# Reshaping a nanobody against a Clostridium zinc ribbon protein

The target is a zinc ribbon domain-containing protein from Clostridium, possibly just one domain of it.

Target sequence: MFCKACGKEVGDEDSFCKYCGKQLKEVEKDYTISYKILWYDMCYFGNREKIKEKGSFISTIKVSSMNKLDASSKAMYKIKEIYNDIYSNYHWREWNYIIMCIY

Starting nanobody, numbered sequentially along the chain: QVQLQESGGGLVQAGGSLRLSCAASGSSISSLEMGWYRQAPGKQRELVAHSFKKGIIVYADSVKGRFTISRDNAKNTVYLQMNSLKPEDTAVYYCNAIEPISPYRGNDYWGQGTQVTVSS

Computed backbone of the complex, before any changes:
Amino acid sequence: MFCKACGKEVGDEDSFCKYCGKQLKEVEKDYTISYKILWYDMCYFGNREKIKEKGSFISTIKVSSMNKLDASSKAMYKIKEIYNDIYSNYHWREWNYIIMCIY
Amino acid sequence: QVQLQESGGGLVQAGGSLRLSCAASGSSISSLEMGWYRQAPGKQRELVAHSFKKGIIVYADSVKGRFTISRDNAKNTVYLQMNSLKPEDTAVYYCNAIEPISPYRGNDYWGQGTQVTVSS
């Protein structure tokens, strides 16, 4: 195959051009995902739900992935796994997450 | 009613260590899920470390391997051992406790915070 950046011939299995350093195919790399957890603590009064309090925090998680889209998917899965496991027994805490940055 | 008092903050040079303490009163820490959060000026509150039920401990990836959360039930105190401190660790550190009264009711408590400043 030929490198699209410099035009020189490279191996078909090469991930990077040995002449110019251009990436020739996707490789796994580490991504850091910044995310936010939002939560609402419910207070049930009779048949009515009331928000007792709400809050949020940010955190980060690292994933190894082929590209940012795949990294985002892996991060979503891991975040759900962690916080579902933690919050599953708290019927008084509803929660959600937001992916903020991938880098 | 649970009350939380942080201590152990201060000024330290990069590479140094500090141990934060969170003394709880009003309930035994054995019935609480406790952790540490931090907030730098102009930034959002960040999870640092939190000890949950079933032995689950969550650390922010930025502190894994450097920070350790622990408990001393006899002193009713939760600790944060902070090693290899960096200037980006500078923040007010807050203790948090979750009191799960039942599957349908819980309380959330916060300390007043302790300042940690890491100089380069």

Every structure here is generated by a model, and every effect on binding is predicted from those structures rather than measured.

## Variant 1: Ser102Tyr and Tyr104Trp

With these two swaps in the nanobody's CDR3 loop, predicted binding is sharply reduced, and no reliable complex emerges. In the starting nanobody, Ser102 makes a backbone hydrogen bond to target Trp92, while Tyr104 rests against target His91. Both replacements add bulk, which could disturb the loop's fit, but their effects cannot be separated. The starting nanobody remains the working design.

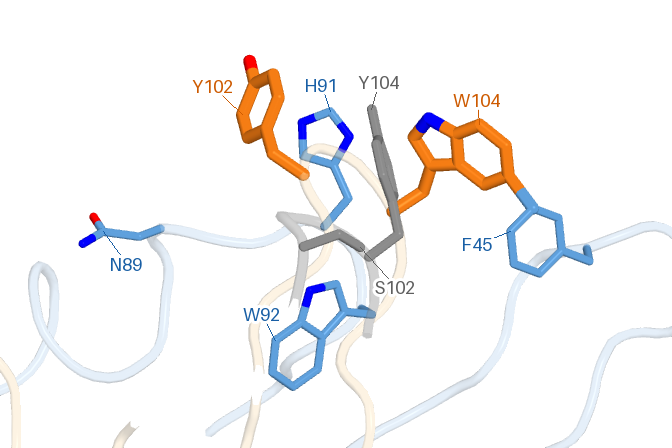
Tyr104Trp and Ser102Tyr near target Asn89, His91 and Trp92, with old side chains in gray, new ones in orange and target residues in blue. Throughout, dashed lines are the polar contacts of just the one model drawn; the description keeps to bonds found in a majority of the models.

## Variant 2: Ser102Gln and Arg105Pro

This pair is far inferior by the score, with no trustworthy pose, and is dropped. Arg105 only grazes target Trp92, but proline restricts the backbone and removes its amide hydrogen. Glutamine also lengthens the side chain at 102. Either change might pull CDR3 out of line with the target's loop.

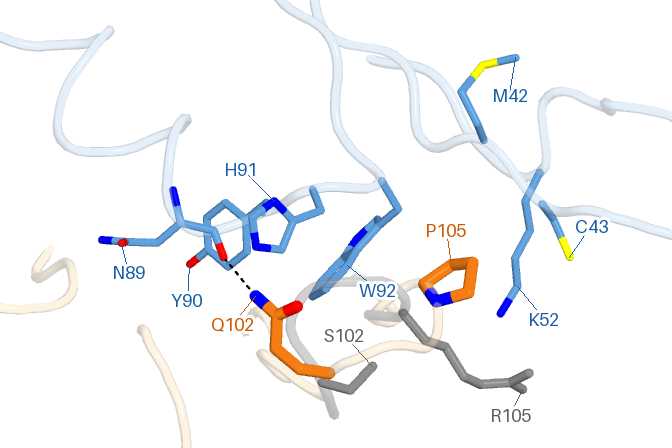
Arg105Pro and Ser102Gln beside target Lys52, His91 and Trp92.

## Variant 3: Ile56Asp and Gly106Leu

The modelled interface deteriorates badly, leaving the docking uncertain, and neither swap is kept. Ile56 in CDR2 sits just within reach of target Asp85, so an aspartate could bring like charges together. Gly106 in CDR3 hydrogen-bonds through its backbone to target Lys52. Glycine allows close approaches and backbone angles that leucine may struggle to reproduce.

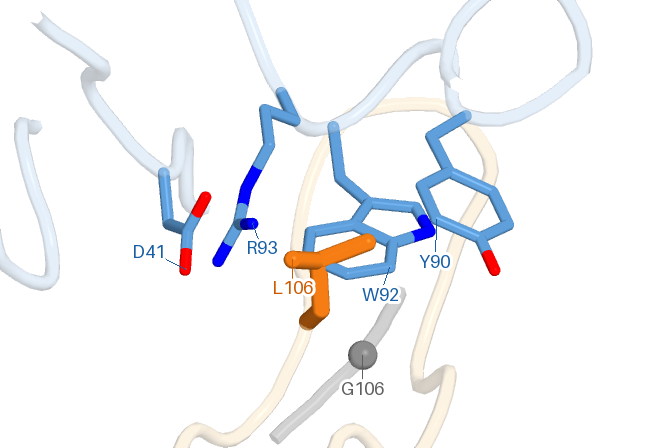
Gly106Leu overlaid on the working design's pose, near target Asp41, Trp92 and Arg93.

## Variant 4: Tyr104Val and Gly106Asp

Predicted affinity is much lower, and the model cannot settle on a placement. Valine removes the ring that lies against target His91. Aspartate might seem a good partner for target Lys52, but the existing bond uses Gly106's backbone, and any side chain could disrupt that geometry. The working design stands.

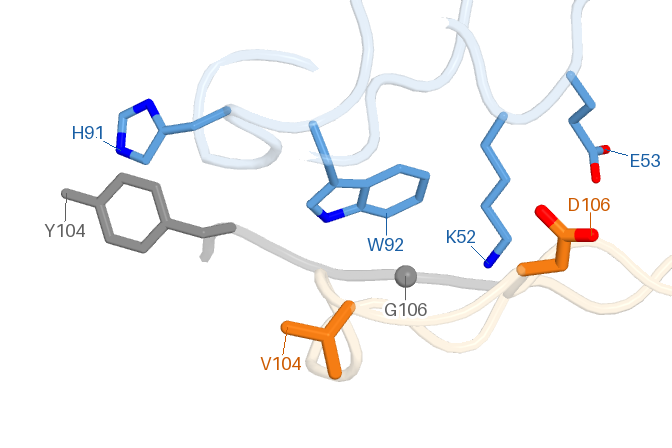
Tyr104Val and Gly106Asp superimposed on the working pose, with target Lys52, Glu53, His91 and Trp92.

## Variant 5: Val58Leu, Arg105Glu and Gly106Asp

Together these swaps are predicted to diminish binding greatly, and without a dependable pose they are set aside. Val58 in CDR2 meets Ile82 on a target helix, where leucine would keep the hydrophobic character but change the shape. The other two swaps add negative charge to CDR3. Losing Gly106 is the thread shared with variants 3 and 4.

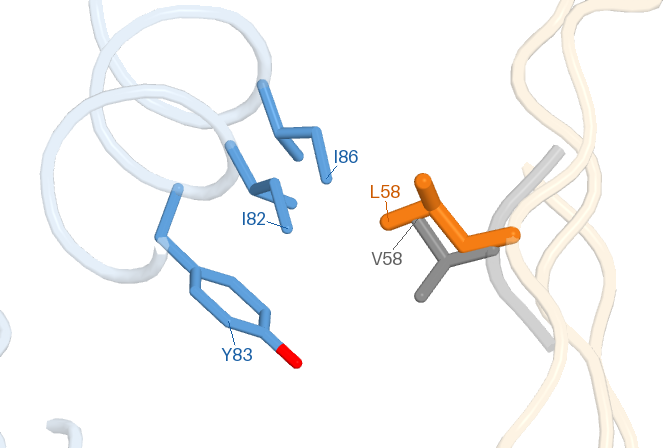
Val58Leu placed on the working pose beside target Ile82, Tyr83 and Ile86.

## Variant 6: Phe52Tyr, Lys54Asn and Arg105Thr

Predicted binding drops steeply, with no convincing complex, so all three are discarded. In CDR2, Phe52 leans on target Ile86 and Lys54 brushes target Asn89, while Arg105 in CDR3 has only its slight contact with target Trp92. Tyrosine keeps the ring and the other contacts are marginal, so the contacts alone do not explain the loss.

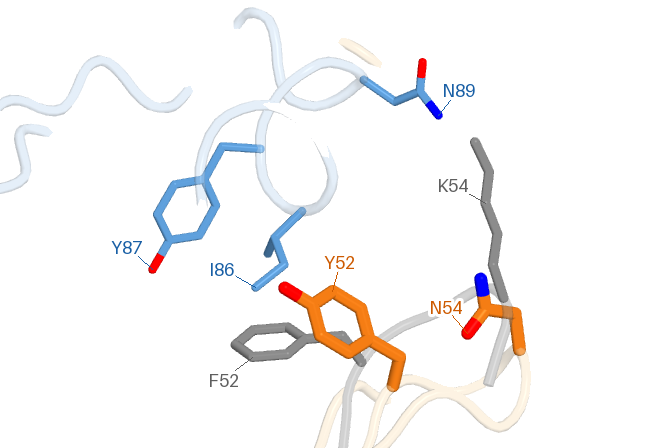
Phe52Tyr and Lys54Asn overlaid on the working pose, near target Ile86, Tyr87 and Asn89.

## Variant 7: Ile56Arg and Ser102Ile

The result is far inferior by the score, and its pose is unreliable. Arginine at 56 could in principle pair with target Asp85, but there is no firm structure to support that. Isoleucine puts a branched, greasy side chain where the small Ser102 bonds through its backbone to target Trp92. The working design is unchanged.

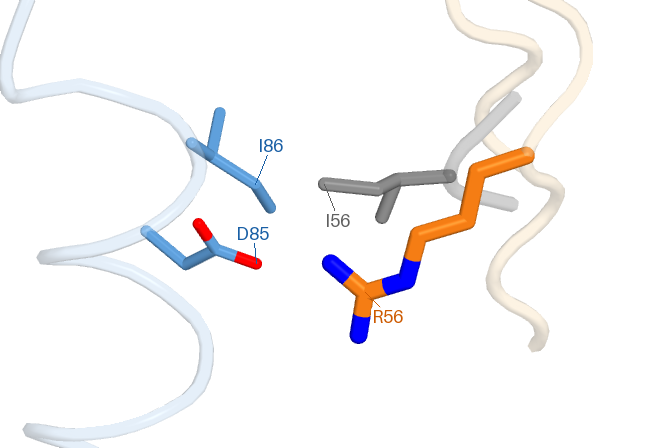
Ile56Arg superimposed on the working pose next to target Asp85 and Ile86.

## Variant 8: Ile56Trp, Pro103Glu and Tyr104Gln

Predicted binding is essentially unchanged. Where Ile56 hardly reached the target, Trp56 spreads across target Ile82, Tyr83 and Ile86. Glu103 keeps proline's backbone-to-backbone hydrogen bond with target His91, and Gln104 still lies against that histidine.

The pose shifts, however. The nanobody's Glu33 gains a salt bridge to target Arg93, and its Leu47 and His50 meet target Trp39. In exchange, Glu33 loses its hydrogen bond to target Tyr90, Tyr37 leaves target Phe57, and Gln44 loses its bond to target Lys36. Gains and losses appear to cancel, and the swaps are not adopted.

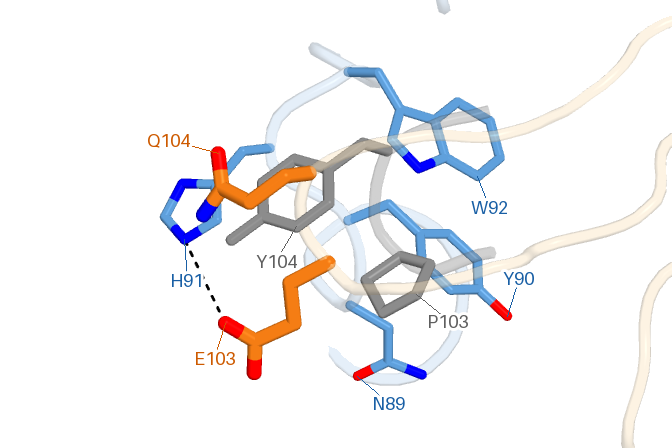
Pro103Glu and Tyr104Gln alongside target Asn89, Tyr90, His91 and Trp92.

## Variant 9: Phe52Trp and Asp108Gly

Here the modelled interface deteriorates severely, and no credible pose remains. Asp108 in CDR3 lies close to the target's acidic Asp41 and Glu53, but also forms a salt bridge with target Arg93. Glycine removes the repulsion and the bridge together, while tryptophan needs more room against target Ile86. Either could be costly, and neither is kept.

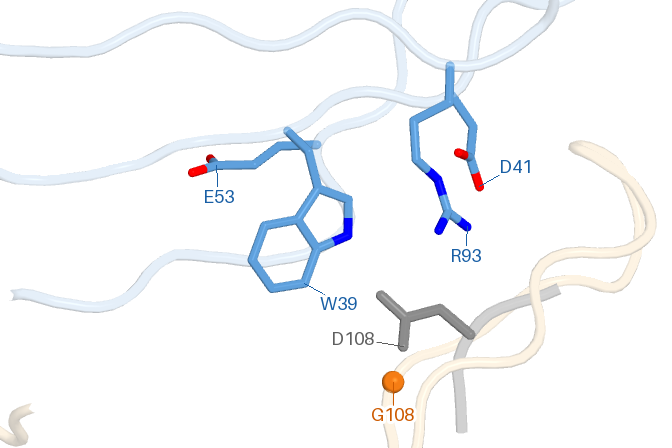
Asp108Gly among target Trp39, Asp41, Glu53 and Arg93.

## Variant 10: Tyr104Lys, Arg105Lys and Asp108Ser

Predicted affinity falls a long way, with the placement in doubt, and the variant is dropped. Lys104 replaces the ring against target His91 with a flexible, charged chain, while Lys105 preserves the charge near target Trp92. Serine at 108 cannot form the salt bridge to target Arg93, a plausible cost shared with variant 9.

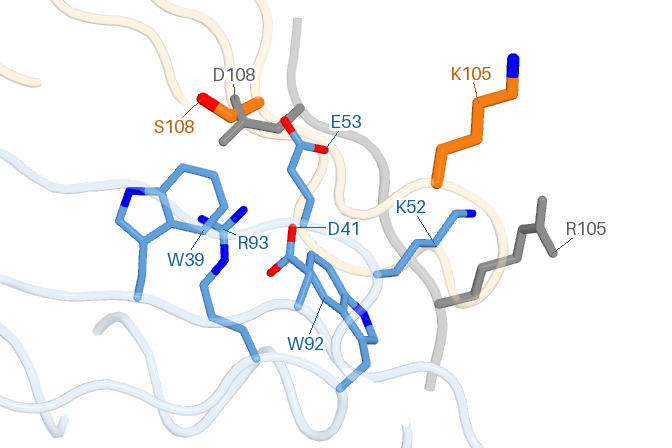
Asp108Ser and Arg105Lys near target Asp41, Glu53, Trp92 and Arg93.

## Variant 11: Phe52Tyr and Tyr104Trp

Predicted binding is improved, and this becomes the working design. Tyr52 rests on target Ile86 just as phenylalanine did. Trp104 keeps the contact with target His91 and also reaches target Tyr44, so its broader ring may help, though neither swap is tested alone.

Both swaps appeared earlier with other partners. That casts suspicion on Ser102Tyr in variant 1, and on Lys54Asn or Arg105Thr in variant 6.

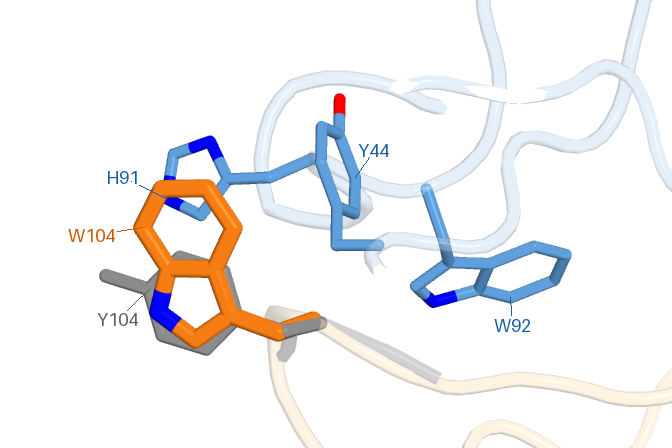
Tyr104Trp with target Tyr44, His91 and Trp92.

## Variant 12: Ile56Leu, Ser102His and Asp108Glu

Against the new working design, these swaps are predicted to diminish binding heavily. They yield no reliable pose and are not retained. Ile56 now rests on target Ile86, and Asp108 touches target Trp39 while bridging to Arg93. Leucine and glutamate keep the chemistry but alter shape or reach. Histidine again enlarges position 102, where the backbone bonds to target Trp92.

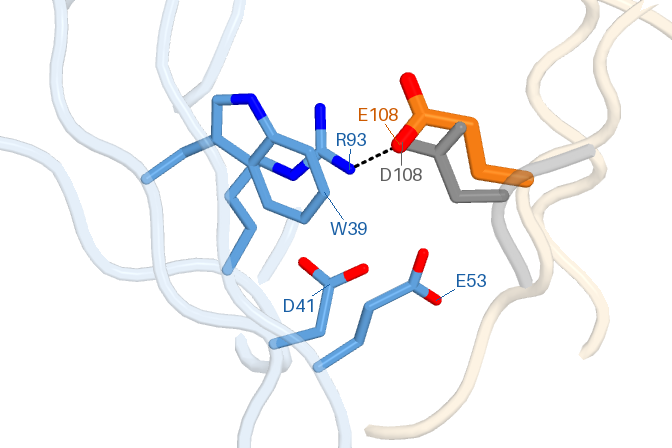
Asp108Glu beside target Trp39, Asp41, Glu53 and Arg93.

## Variant 13: Tyr52Phe and Gly106Arg

This combination is much inferior by the score, with uncertain docking, so the working design holds. Phenylalanine already sat against target Ile86 in the starting nanobody, which makes Arg106 the likelier problem. It puts a long, positive side chain where glycine's backbone bonds to the target's positively charged Lys52.

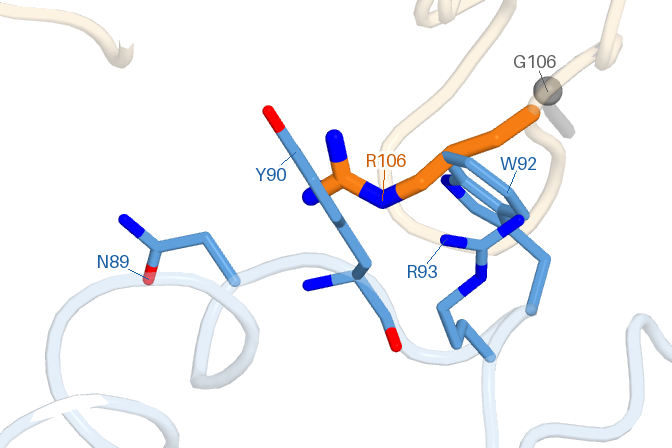
Gly106Arg overlaid on the working pose, near target Tyr90, Trp92 and Arg93.

## Variant 14: Tyr52Phe, Arg105Met and Asp108Leu

Predicted binding is greatly reduced, the model finds no firm pose, and the swaps are left behind. Phe52 removes a hydroxyl from the ring on target Ile86, and Met105 removes a charge near target Trp92. Leucine might suit target Trp39, but it gives up the bridge to Arg93 and brings a hydrocarbon into a charged patch.

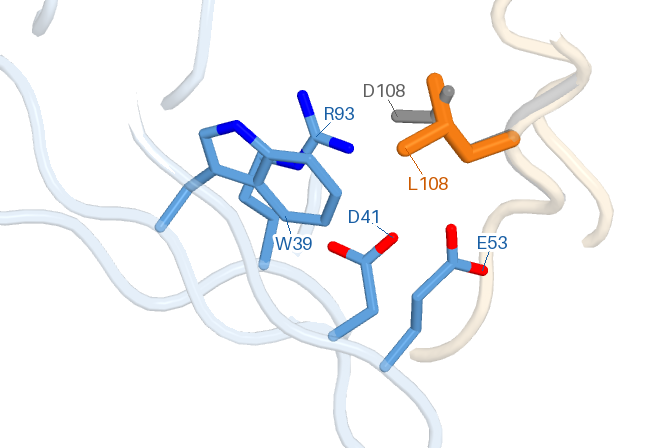
Asp108Leu placed on the working pose among target Trp39, Asp41, Glu53 and Arg93.

## Variant 15: Gly106Lys and Asp108Glu

The modelled interface deteriorates drastically, with no dependable complex, and the pair is rejected. Lysine replaces the glycine that bonds to target Lys52. Glutamate keeps the charge that attracts target Arg93, but its extra length could misalign the bridge or approach target Asp41 and Glu53 too closely.

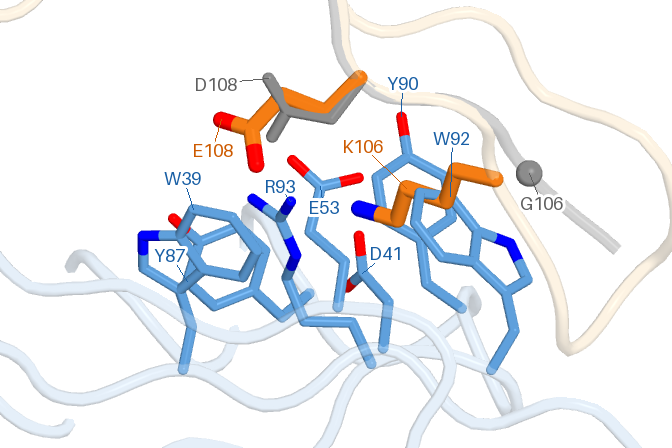
Gly106Lys and Asp108Glu superimposed on the working pose, near target Asp41, Glu53, Trp92 and Arg93.

## Variant 16: Glu33Asp, Tyr52His and Asn107Phe

Predicted affinity is much higher, and all three swaps enter the working design. In CDR1, the shorter Asp33 keeps glutamate's hydrogen bond and packing with target Tyr90. His52 stays against target Ile86 and adds another hydrogen bond to Tyr90, which suits a small ring with polar nitrogens. In CDR3, Phe107 gives up asparagine's bond to target Lys52 and only skims Lys52 and Trp92.

Elsewhere, the nanobody's His50 settles against target Ile86, Val58 regains target Ile82, and Leu47 trades packing on target Ser59 for a backbone hydrogen bond. A closer fit along the helix and around Tyr90 may explain the gain, but no single swap can be credited.

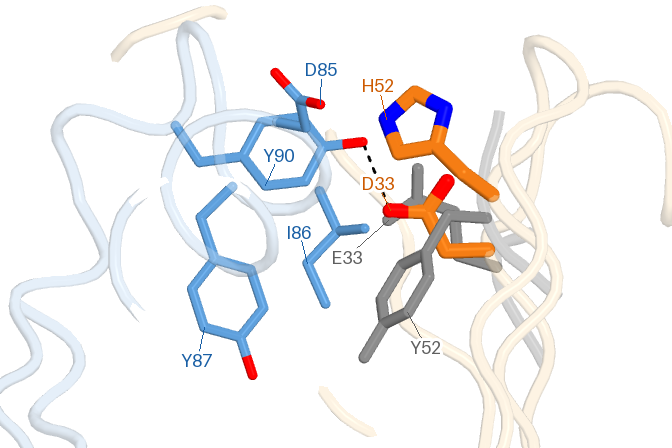
Tyr52His and Glu33Asp with target Asp85, Ile86, Tyr87 and Tyr90.

## Variant 17: Pro103Val, Trp104Gln and Asp108Tyr

These swaps are predicted to diminish binding sharply, leaving no trustworthy pose, and none is carried forward. Pro103 and Trp104 both meet target His91, yet variant 8 kept those contacts without proline and with glutamine at 104. That points tentatively to Tyr108, which trades the salt bridge with target Arg93 for a bulky, neutral ring.

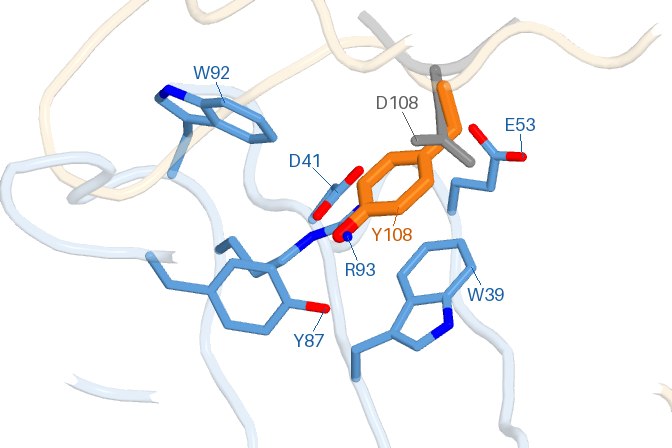
Asp108Tyr overlaid on the working pose, near target Trp39, Asp41, Glu53 and Arg93.

## Variant 18: His52Phe, Ser102Phe and Gly106Gln

Predicted binding is far lower, and the pose is unresolved, so the working design stays. Phenylalanine at 52 could still cover target Ile86 but cannot hydrogen-bond to target Tyr90. The other swaps enlarge the two small CDR3 residues whose backbones bond to target Trp92 and Lys52. Any of the three could contribute.

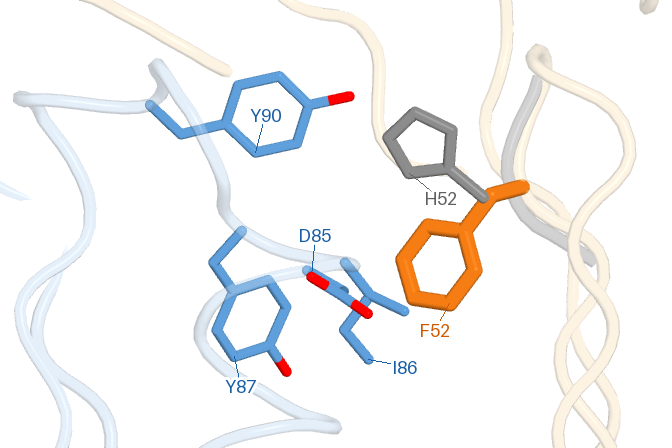
His52Phe placed on the working pose beside target Asp85, Ile86, Tyr87 and Tyr90.

## The resulting design

The best design is variant 16, carrying Glu33Asp, Phe52His, Tyr104Trp and Asn107Phe relative to the start. Its predicted binding is far better than the starting nanobody's, and its interface is modelled with confidence.

Final sequence: QVQLQESGGGLVQAGGSLRLSCAASGSSISSLDMGWYRQAPGKQRELVAHSHKKGIIVYADSVKGRFTISRDNAKNTVYLQMNSLKPEDTAVYYCNAIEPISPWRGFDYWGQGTQVTVSS

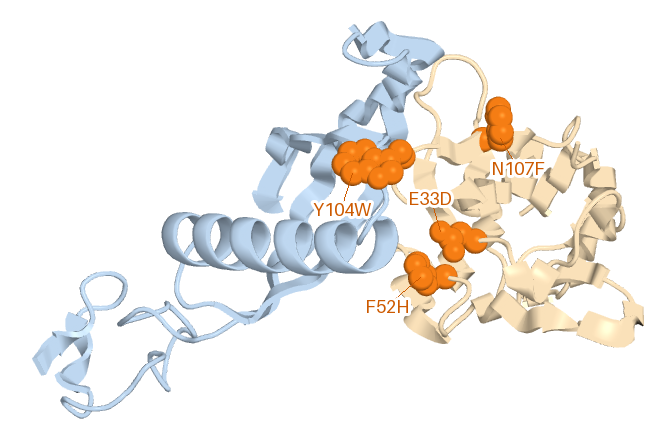
The whole final complex, with the target in pale blue, the nanobody in pale orange and the changed side chains as orange spheres.

## What this target wants from a binder

The predictions favor a framework that lies along the target's strand from Phe57 to Lys62. The nanobody's Arg45 and Leu47 pair backbones with target Ile58, Asp61 does so with target Thr60, and Tyr37 and Leu47 cover target Phe57. None of these positions was varied.

At the target's helix and the adjoining loop, the favored arrangement has Val58 against target Ile82 and histidines at 50 and 52 against target Ile86. The short acid Asp33 and the polar ring of His52 both hydrogen-bond to target Tyr90.

In CDR3, the models favor preserving the backbone bonds from Ser102 and Arg105 to target Trp92, from Pro103 to target His91, and from Gly106 to target Lys52. Tryptophan fits at 104 against His91, though glutamine can also make that contact. Aspartate is favored at 108 for its bridge to target Arg93, despite the acidic neighbors.

The predictions argue against enlarging Ser102, giving Gly106 a side chain, or replacing Arg105 or Asp108, even conservatively. Every variant that did so lost its reliable pose, although each carried other swaps too, so these warnings rest on repeated patterns rather than isolated tests.